# A nanobody against a DUF3006 protein: chemistry at a polar site

A surface that is mostly polar poses a chemical problem: each group a binder buries gives up water and needs something in return. This site, on a DUF3006 domain-containing protein from Alkalicoccobacillus, consisted largely of strands and loops, with a few aliphatic side chains among acids, amides and hydroxyls. The structures and binding changes described here were all computed, and none was measured.

Target sequence: MKKAVLDRFEDHDLAVLLIGENEKEYNVSRSILPKEVKEGSHLFVKLENDIVHSVTLDEEATKATENRIHNKMDKLREMKKMKRRSK

Starting nanobody: QVQLQESGGGLVQAGGSLRLSCAASGTTLEFLIVGWYRQAPGKERELVASIFPDGNAKYADSVKGRFTISRDNAKNTVYLQMNSLKPEDTAVYYCAVGNSPSYRSGRYFAYWGQGTQVTVSS

Folding the sequences together gives this model.
């Protein structure tokens, strides 16, 4: 299994995944995706010979990314970027 | 391992019809973009028709209205129905499948069949 991210949806019932460390783009049918996916979802993919055979949701990585974005927005709202500080 | 097997080629008179088949193993064609290409002697390979997972099809201008691509999901097979054949349609026809983002280039298709010859006599 390799790690991937759902980058975007496209025409013809397709979605584009970024797969692996090189973030190579692959089109897959939306029909093989977990029902709850959205752009930015983290995924596990079975990739063999440049064909994606199965996709499952990486719920923990997806949740962790959402938490990181939320935390960055909180820090920006507090206007503390410049104070990083040194303690 | 993904394998594609074309069949249905042959010799036919101008104005005639043929149906090409592309049967697959090791993958499910319903979930892939499937294309038919052809290559005439001394010419570059050209995309003739493609079918997408949603069932939508696209055709080269030279075959629109004469060729129809279709898919039988139960048989894991894609067809190219070729009607009103012309001598200019003479070529080796290949089916191909892939998941890459560029469906207009050869890199788009990861696997290719061996090809089947279509010869249209006048």
């Amino acid at each position: 299994m390799k790690k991937a991210v759902l980058d975007r949806f496209e025409d013809h019932d397709l979605a584009v995944l970024l797969i692996g460390e090189n973030e190579k783009e692959y089109n897959v049918s939306r029909s093989i995706l977990p029902k709850e996916v959205k752009e930015g979802s983290h995924l596990f993919v079975k990739l063999e010979n440049d064909i994606v055979h199965s996709v499952t949701l990486d719920e923990e990585a997806t949740k962790a990314t959402e938490n990181r974005i939320h935390n960055k927005m909180d820090k920006l709202r507090e206007m503390k970027k410049m104070k990083r500080r040194s303690k | 391992q993904v394998q594609l097997q074309e069949s249905g080629g042959g010799l036919v008179q101008a104005g005639g019809s043929l149906r090409l088949s592309c049967a697959a193993s090791g993958t499910t064609l319903e979930f892939l973009i499937v294309g038919w290409y052809r290559q005439a002697p001394g010419k570059e390979r050209e995309l003739v028709a493609s079918i997408f997972p949603d069932g939508n099809a696209k055709y080269a201008d030279s075959v629109k209205g004469r060729f129809t691509i279709s898919r039988d999901n139960a048989k894991n097979t894609v067809y190219l129905q070729m009607n009103s054949l012309k001598p200019e349609d003479t070529a080796v026809y290949y089916c191909a499948v892939g998941n890459s983002p560029s469906y207009r280039s050869g890199r788009y298709f990861a696997y290719w069949g061996q090809g089947t010859q279509v010869t249209v006599s006048s």

Numbering runs sequentially along each chain, without an antibody scheme. Mutations were always in the nanobody, and each mutant was built on and compared with the current lead, initially the starting design.

## 1. Positions 32, 99 and 101

The first mutant had isoleucine in place of CDR1 Leu32, plus aspartate in place of Asn99 and valine in place of Pro101 in CDR3. Leu32 had touched target Ile51, and Pro101 had grazed target residues 25–27. Asn99 had rested on target Tyr26 and hydrogen-bonded to the target's Val52 backbone.

Predicted affinity was lower, and no reliable pose emerged. Aspartate lacks asparagine's side-chain hydrogen-bond donor, one possible cause among several.

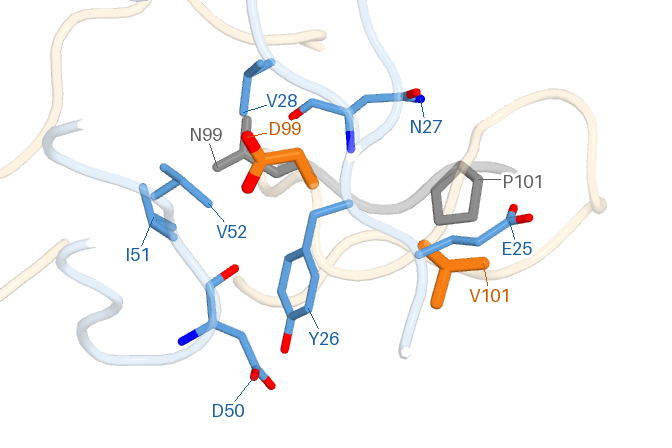
Asp99 and Val101 near target Tyr26, Asn27 and Val52, with old side chains gray, new ones orange and target residues blue. Dashes in these pictures mark polar contacts in a single prediction; the text goes by what most predictions agree on, which may be fewer bonds.

## 2. Positions 99 and 111

Next came glutamine in place of Asn99, the partner of target Val52, and alanine in place of Tyr111, which had hydrogen-bonded to target Asn49 and lain against target Ile51.

The result was a predicted gain, and this mutant became the current lead. Gln99 kept the Val52 bond and paired backbone to backbone with target Asn27. Ala111 made no lasting contact, but nanobody Val2 and Ala110 now reached Ile51. The longer amide may have let CDR3 settle along the strand, though neither mutation was tested alone.

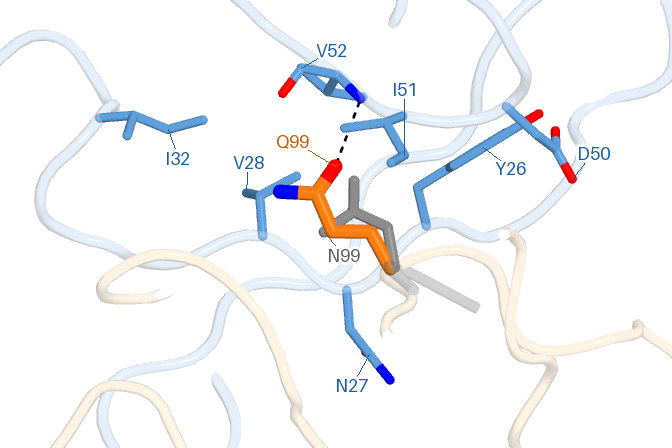
Glutamine in place of Asn99, with target Tyr26, Asn27 and Val52.

## 3. Positions 99 and 110

Asparagine in place of Gln99 shortened the link to target Asn27 and Val52. It came with lysine in place of Ala110, which had sat against target Asp50 and Ile51.

The pair was predicted to destabilize the complex severely, leaving no dependable pose. Either the shorter amide or the bulky charge could have been responsible.

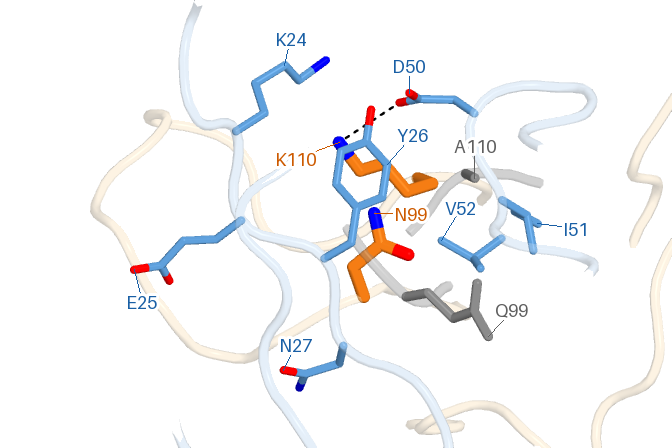
Asn99 and Lys110 with target Asn27, Asp50, Ile51 and Val52.

## 4. Position 100

The sole mutation was glycine in place of CDR3 Ser100, which had only brushed target Glu25 and Tyr26.

Predicted affinity rose, and Gly100 was carried forward. Its backbone hydrogen-bonded to target Asn27, and Gln99 gained a further backbone bond to that residue. Glycine allows backbone angles that other residues resist, which probably let the loop face its partner more squarely.

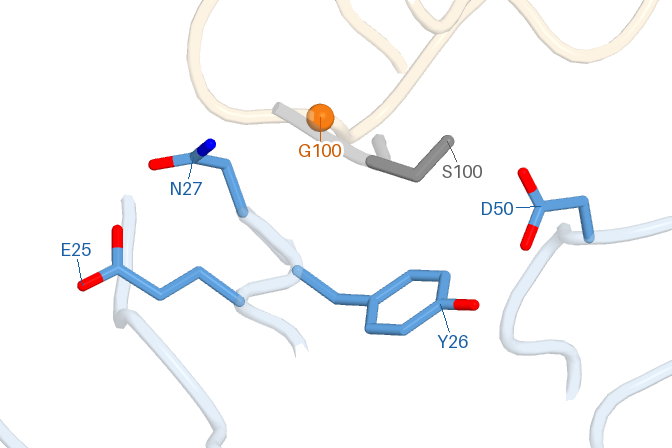
Glycine in place of Ser100, beside target Glu25, Tyr26 and Asn27.

## 5. Positions 54, 108 and 110

This mutant carried glycine in place of CDR2 Asp54, proline in place of Tyr108 and lysine in place of Ala110. Asp54 had hydrogen-bonded to target His12, Tyr108 had no steady partner, and Ala110 had touched target Asp50 and Ile51.

A large predicted loss followed, without a trustworthy pose. Removing the His12 partner while altering CDR3 may have disturbed both ends of the interface.

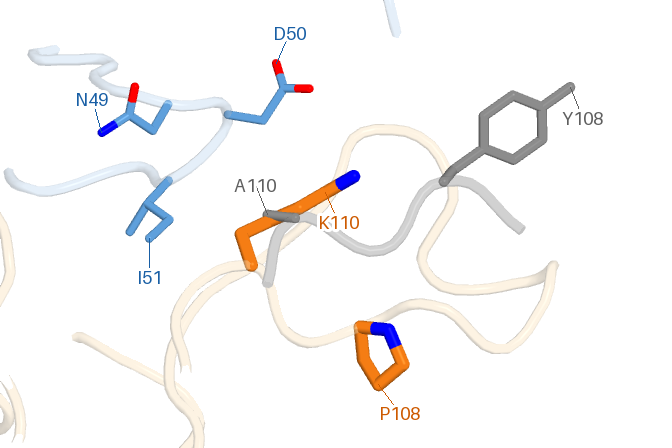
Lys110 and Pro108 with target Asn49, Asp50 and Ile51.

## 6. Positions 31, 109 and 111

Leucine in place of CDR1 Phe31 replaced a ring lying on target Ser29, Ser31 and Ile32. Tyrosine in place of Phe109 and tyrosine in place of Ala111 changed residues without steady contacts.

The mutant was predicted to bind better and became the current lead. The pose shifted: Tyr111 hydrogen-bonded to the target's Asn49 backbone and covered target Ile51, Leu31 made only glancing contact, and Tyr109 made none that lasted. Nanobody Leu32 gained target Ile51 and His53, while CDR2 lost some packing on target His12 and Leu14. The gain could not be assigned to one mutation.

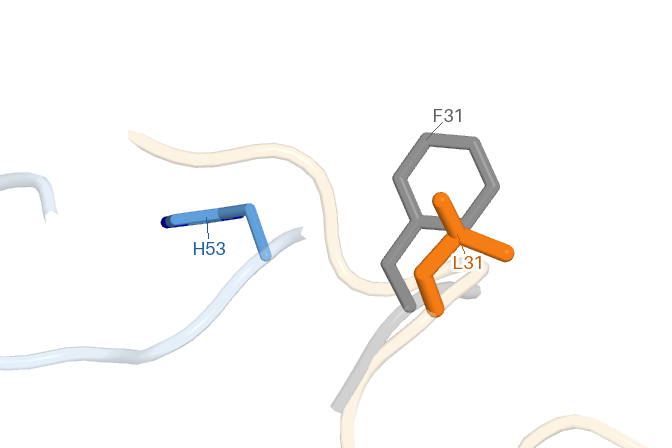
Leucine in place of Phe31 near target His53, with the old binder laid onto the new pose.

## 7. Positions 31 and 110

Here the mutations were isoleucine in place of Leu31, which had grazed target Ile32 and His53, and proline in place of Ala110, which had touched target Ile51.

Predicted affinity was far lower. Ile31 met target Ser29 and Ile32, and Pro110 met target Asp50 and Ile51, but nanobody Val2, Leu32 and Phe52 each lost packing. Isoleucine's branch near the backbone may have displaced CDR1.

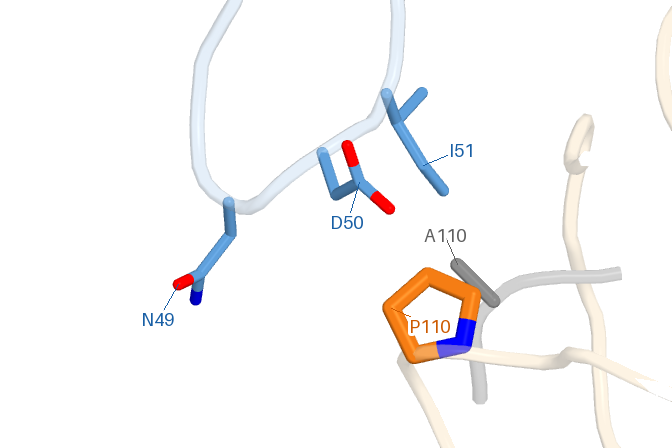
Proline in place of Ala110, with target Asn49, Asp50 and Ile51.

## 8. Positions 30, 106 and 110

Proline in place of Ala110, beside target Ile51, was now combined with arginine in place of CDR1 Glu30 and glutamate in place of CDR3 Gly106. Glu30 had no steady contact, and Gly106 had skimmed target Asn27.

Together they were predicted to stabilize the complex, and all were kept in the current lead. The pose shifted again, with Pro110 spanning target residues 49–51 and Leu31 reaching target Ser29. Nanobody Phe52 and Pro53 regained target His12 and Leu14, respectively, though some packing elsewhere was lost. Arg30 hardly touched the target, and Glu106 found no partner. Proline plausibly offered a rigid, nonpolar surface, but mutant 7 showed that its presence did not ensure a predicted gain.

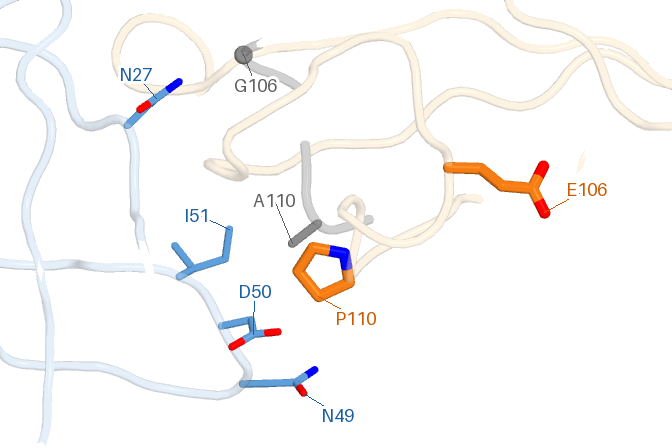
Pro110 and Glu106 with target Asn27, Asn49, Asp50 and Ile51.

## 9. Positions 27, 58 and 111

This mutant had serine in place of CDR1 Thr27, histidine in place of CDR2 Lys58 and alanine in place of Tyr111. Thr27 had no steady partner, Lys58 had brushed target His12, and Tyr111 had engaged target Asn49 and Ile51.

The combination was expected to hurt and was dropped. Ser27 merely grazed target His53, while His58 and Ala111 held no contact. Losing the tyrosine was the most visible change, but mutant 2 had improved despite that same mutation.

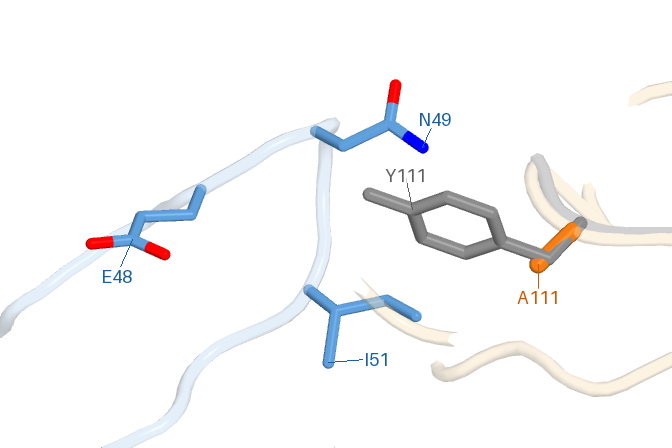
Alanine in place of Tyr111, near target Glu48, Asn49 and Ile51.

## 10. Position 54

Leucine in place of Asp54, the hydrogen-bond partner of target His12, was tested alone.

The mutant was predicted to bind much worse and had no convincing pose. Leucine has a similar shape but cannot accept a hydrogen bond, suggesting that this histidine needed a polar partner.

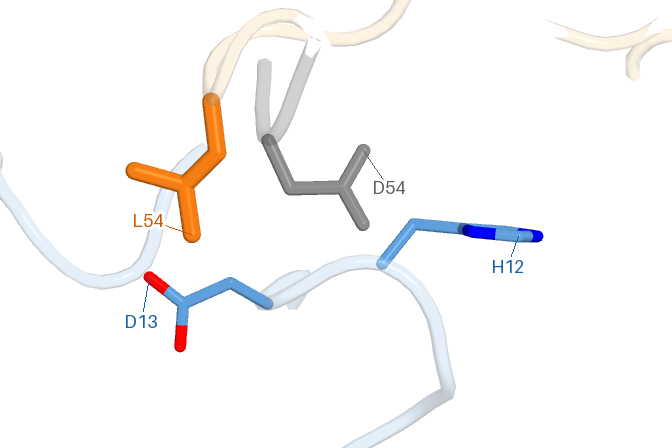
Leucine in place of Asp54, near target His12 and Asp13.

## 11. Positions 54 and 97

Alanine in place of Asp54, opposite target His12, came with leucine in place of CDR3 Val97, which had no steady contact.

The predicted loss was large. Ala54 still touched His12 but made no hydrogen bond, Leu97 stayed off the target, and Leu31 left target Ser29. Packing alone apparently could not replace the carboxylate, although Leu97 may have contributed.

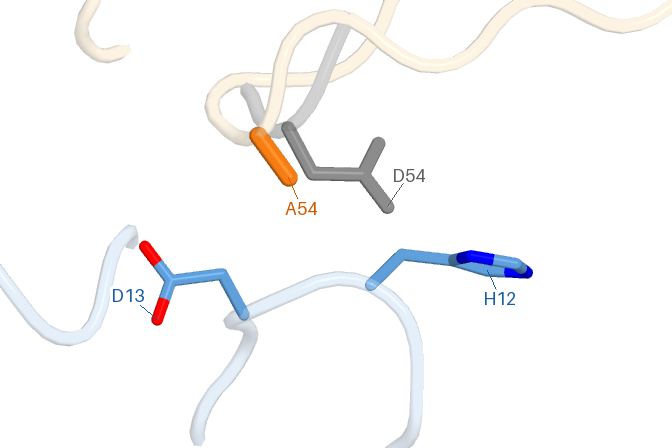
Alanine in place of Asp54, beside target His12 and Asp13.

## 12. Positions 31 and 97

Glutamate in place of Leu31 changed a residue resting on target Ser29, while isoleucine in place of Val97 changed one without a steady partner.

Predicted affinity fell sharply, and the pose was unresolved. Burying a charge near target Ile32 could have been costly, as could extra bulk at the base of CDR3.

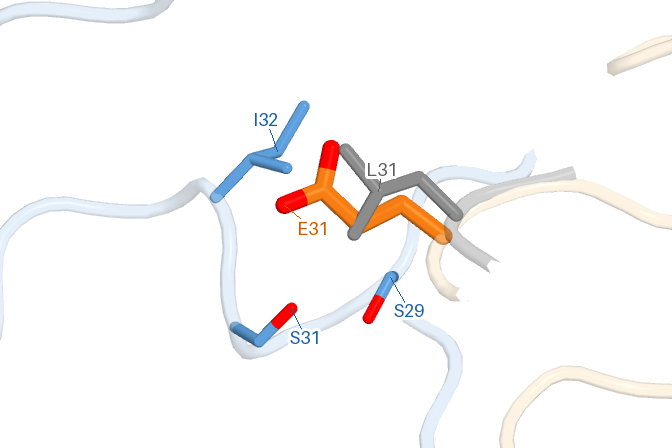
Glutamate in place of Leu31, with target Ser29, Ser31 and Ile32.

## 13. Positions 53, 101 and 111

The mutations were serine in place of CDR2 Pro53, lysine in place of Pro101 and asparagine in place of Tyr111. Pro53 had lain on target Leu14 and Ser29, Pro101 had skimmed target Glu25 and Asn27, and Tyr111 had engaged target Asn49 and Ile51.

These were expected to hurt badly, and no reliable pose was found. Removing both prolines may have loosened the loops while sacrificing nonpolar contact.

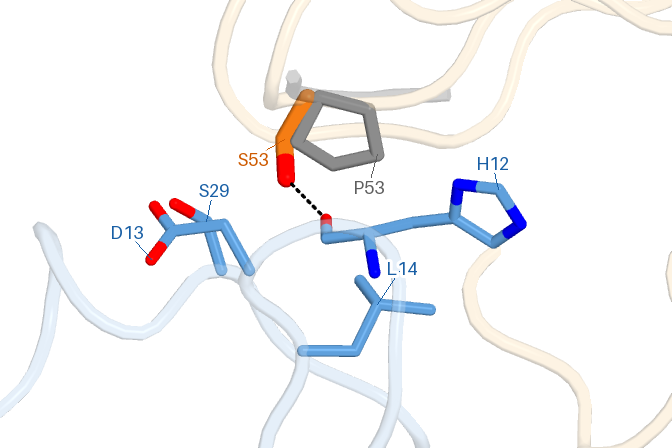
Serine in place of Pro53, with target His12, Leu14 and Ser29.

## 14. Positions 54, 99 and 100

This mutant combined asparagine in place of Asp54, leucine in place of Gln99 and asparagine in place of Gly100. The old residues had hydrogen-bonded to target His12, to Asn27 and Val52, and to Asn27, respectively.

Strong destabilization was predicted, with no credible pose. Charge, an amide and backbone freedom had all gone at once, so the causes could not be separated.

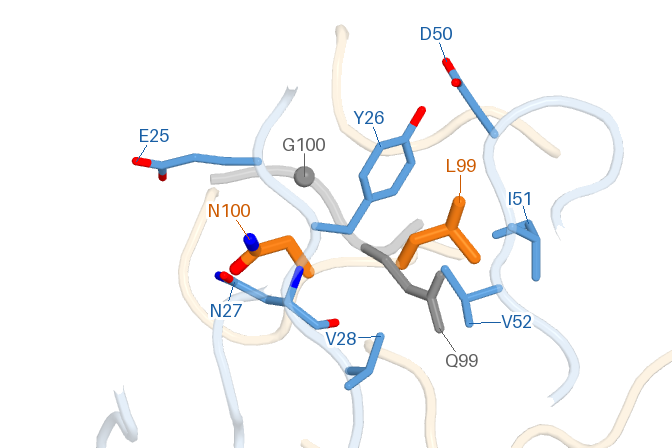
Leu99 and Asn100 with target Asn27 and Val52, the variant laid onto the earlier design's pose.

## 15. Position 53

Threonine in place of Pro53, which had rested on target Leu14 and Ser29, was the only mutation.

Predicted affinity was much lower. Thr53 kept those contacts and even hydrogen-bonded to the target's His12 backbone, but Leu31 and Gln99 lost packing on target Ser29 and Asn27, respectively. Proline's rigidity probably mattered more than the extra bond.

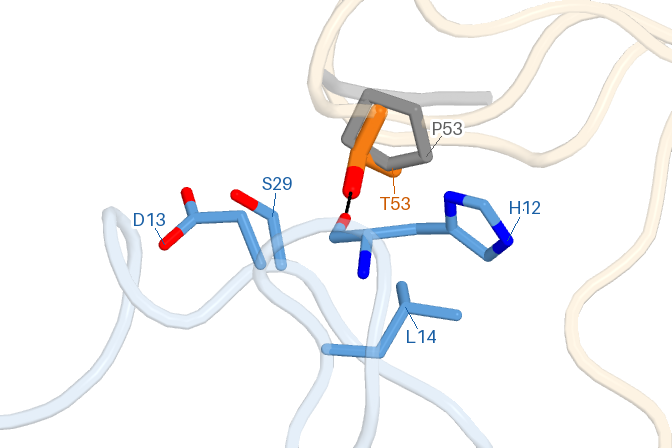
Threonine in place of Pro53, with target His12, Leu14 and Ser29.

## 16. Positions 30, 31 and 100

Starting residues returned: glutamate in place of Arg30, phenylalanine in place of Leu31 and serine in place of Gly100. Arg30 had grazed target Ser31, Leu31 had touched target Ser29, and Gly100 had bonded to target Asn27.

The reversions brought a large predicted loss. Glu30 had no steady contact and Phe31 covered more of the target, but Ser100 lacked the backbone bond. Given mutant 4, losing glycine likely explained part of the result.

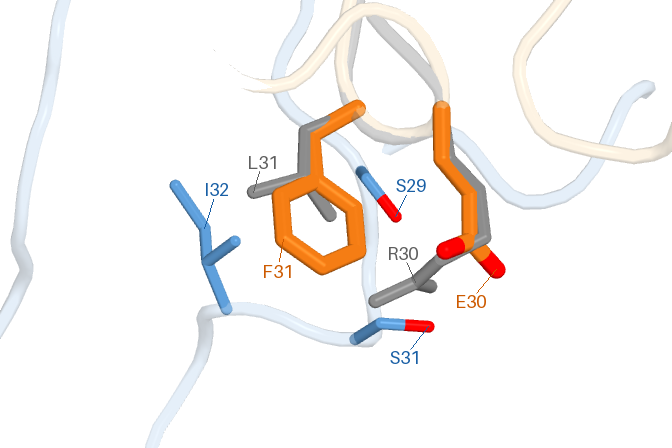
Phe31 and Glu30 with target Ser29, Ser31 and Ile32.

## 17. Positions 54, 56 and 110

Glycine in place of Asp54 and isoleucine in place of Asn56 changed CDR2 residues touching target His12. Lysine in place of Pro110 changed the contact with target residues 49–51.

This mutant was predicted to bind far worse. Gly54 paired with the His12 backbone and Ile56 touched that residue. Lys110 formed a salt bridge with target Asp50 but left Asn49 and Ile51. An ion pair competing with water may have been poor compensation for the lost packing and carboxylate.

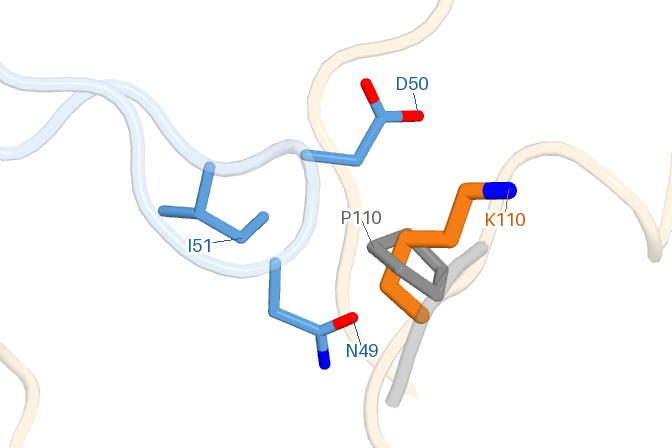
Lysine in place of Pro110, with target Asn49, Asp50 and Ile51.

## 18. Position 111

Lysine in place of Tyr111 replaced the ring that had hydrogen-bonded to target Asn49 and covered target Ile51.

Predicted affinity was essentially unchanged, and the current lead was retained. Lys111 only brushed Ile51, and nanobody Leu32 also lost that contact. The tyrosine thus seemed dispensable, which its contacts did not explain.

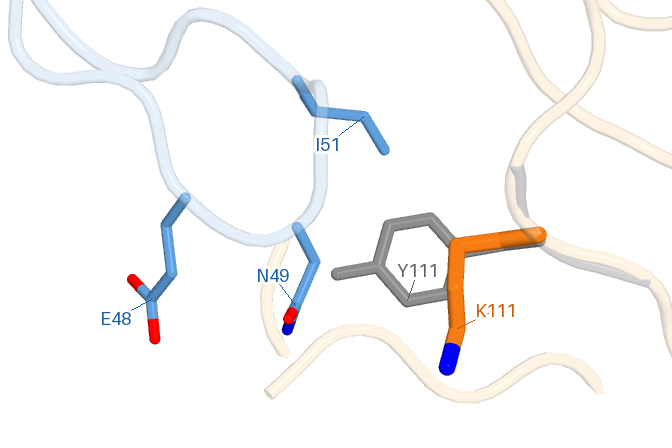
Lysine in place of Tyr111, near target Glu48, Asn49 and Ile51.

## 19. Positions 30, 98 and 101

This mutant had histidine in place of Arg30, leucine in place of CDR3 Gly98 and serine in place of Pro101. The old residues had only grazed target Ser31, Ile51, and Glu25 and Asn27, respectively.

A steep predicted loss resulted. Ser101 hydrogen-bonded to target Glu25, Leu98 skimmed Asn27, and His30 had no steady contact. Gln99, however, lost its backbone pairing with Asn27 and its bond to target Val52, suggesting that its altered neighbours had pulled it out of register.

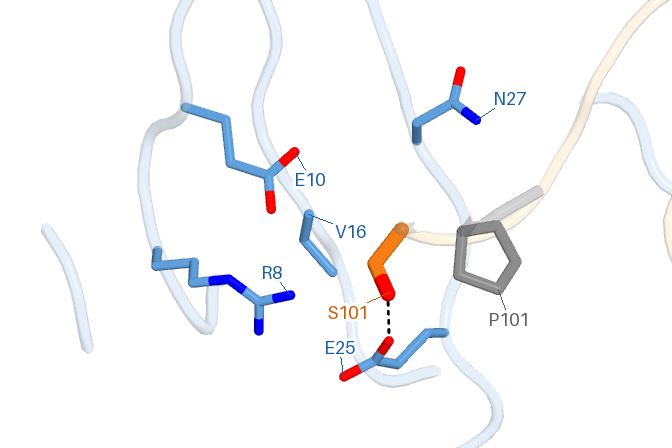
Serine in place of Pro101, near target Glu25 and Asn27.

## What the target wanted

The best design was mutant 8, with a confidently modelled interface and far higher predicted affinity than the start. It had acquired Arg30, Leu31, Gln99, Gly100, Glu106, Tyr109 and Pro110.

Final nanobody: QVQLQESGGGLVQAGGSLRLSCAASGTTLRLLIVGWYRQAPGKERELVASIFPDGNAKYADSVKGRFTISRDNAKNTVYLQMNSLKPEDTAVYYCAVGQGPSYRSERYYPYWGQGTQVTVSS

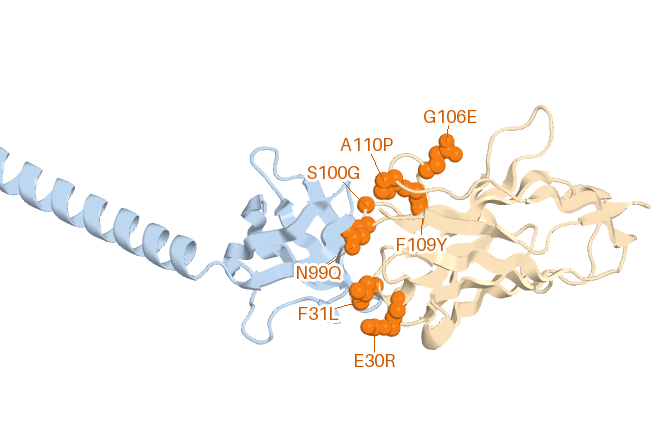
The whole final complex, with the target pale blue, the nanobody pale orange and side chains that differ from the start as orange spheres.

The predictions favored backbone hydrogen bonding from CDR3 to target Asn27, with glycine at 100 and a long amide at 99 that also reached the target's Val52 backbone. In CDR2 they favored aspartate at 54 for target His12, supported by Phe52 and Asn56, and a rigid proline at 53 over target Leu14 and Ser29. Single mutations directly supported the choices at 53, 54 and 100.

Less certainly, they favored leucines at 31 and 32, against target Ser29 and Ile51, and a compact nonpolar residue at 110. Position 111 accepted either tyrosine or lysine.

They argued against removing the carboxylate at 54, replacing Pro53 or disturbing the loop around Gln99, and every mutant with glutamate at 31 or lysine at 110 fared badly. A new hydrogen bond or salt bridge was not enough for a predicted gain when established contacts were lost with it.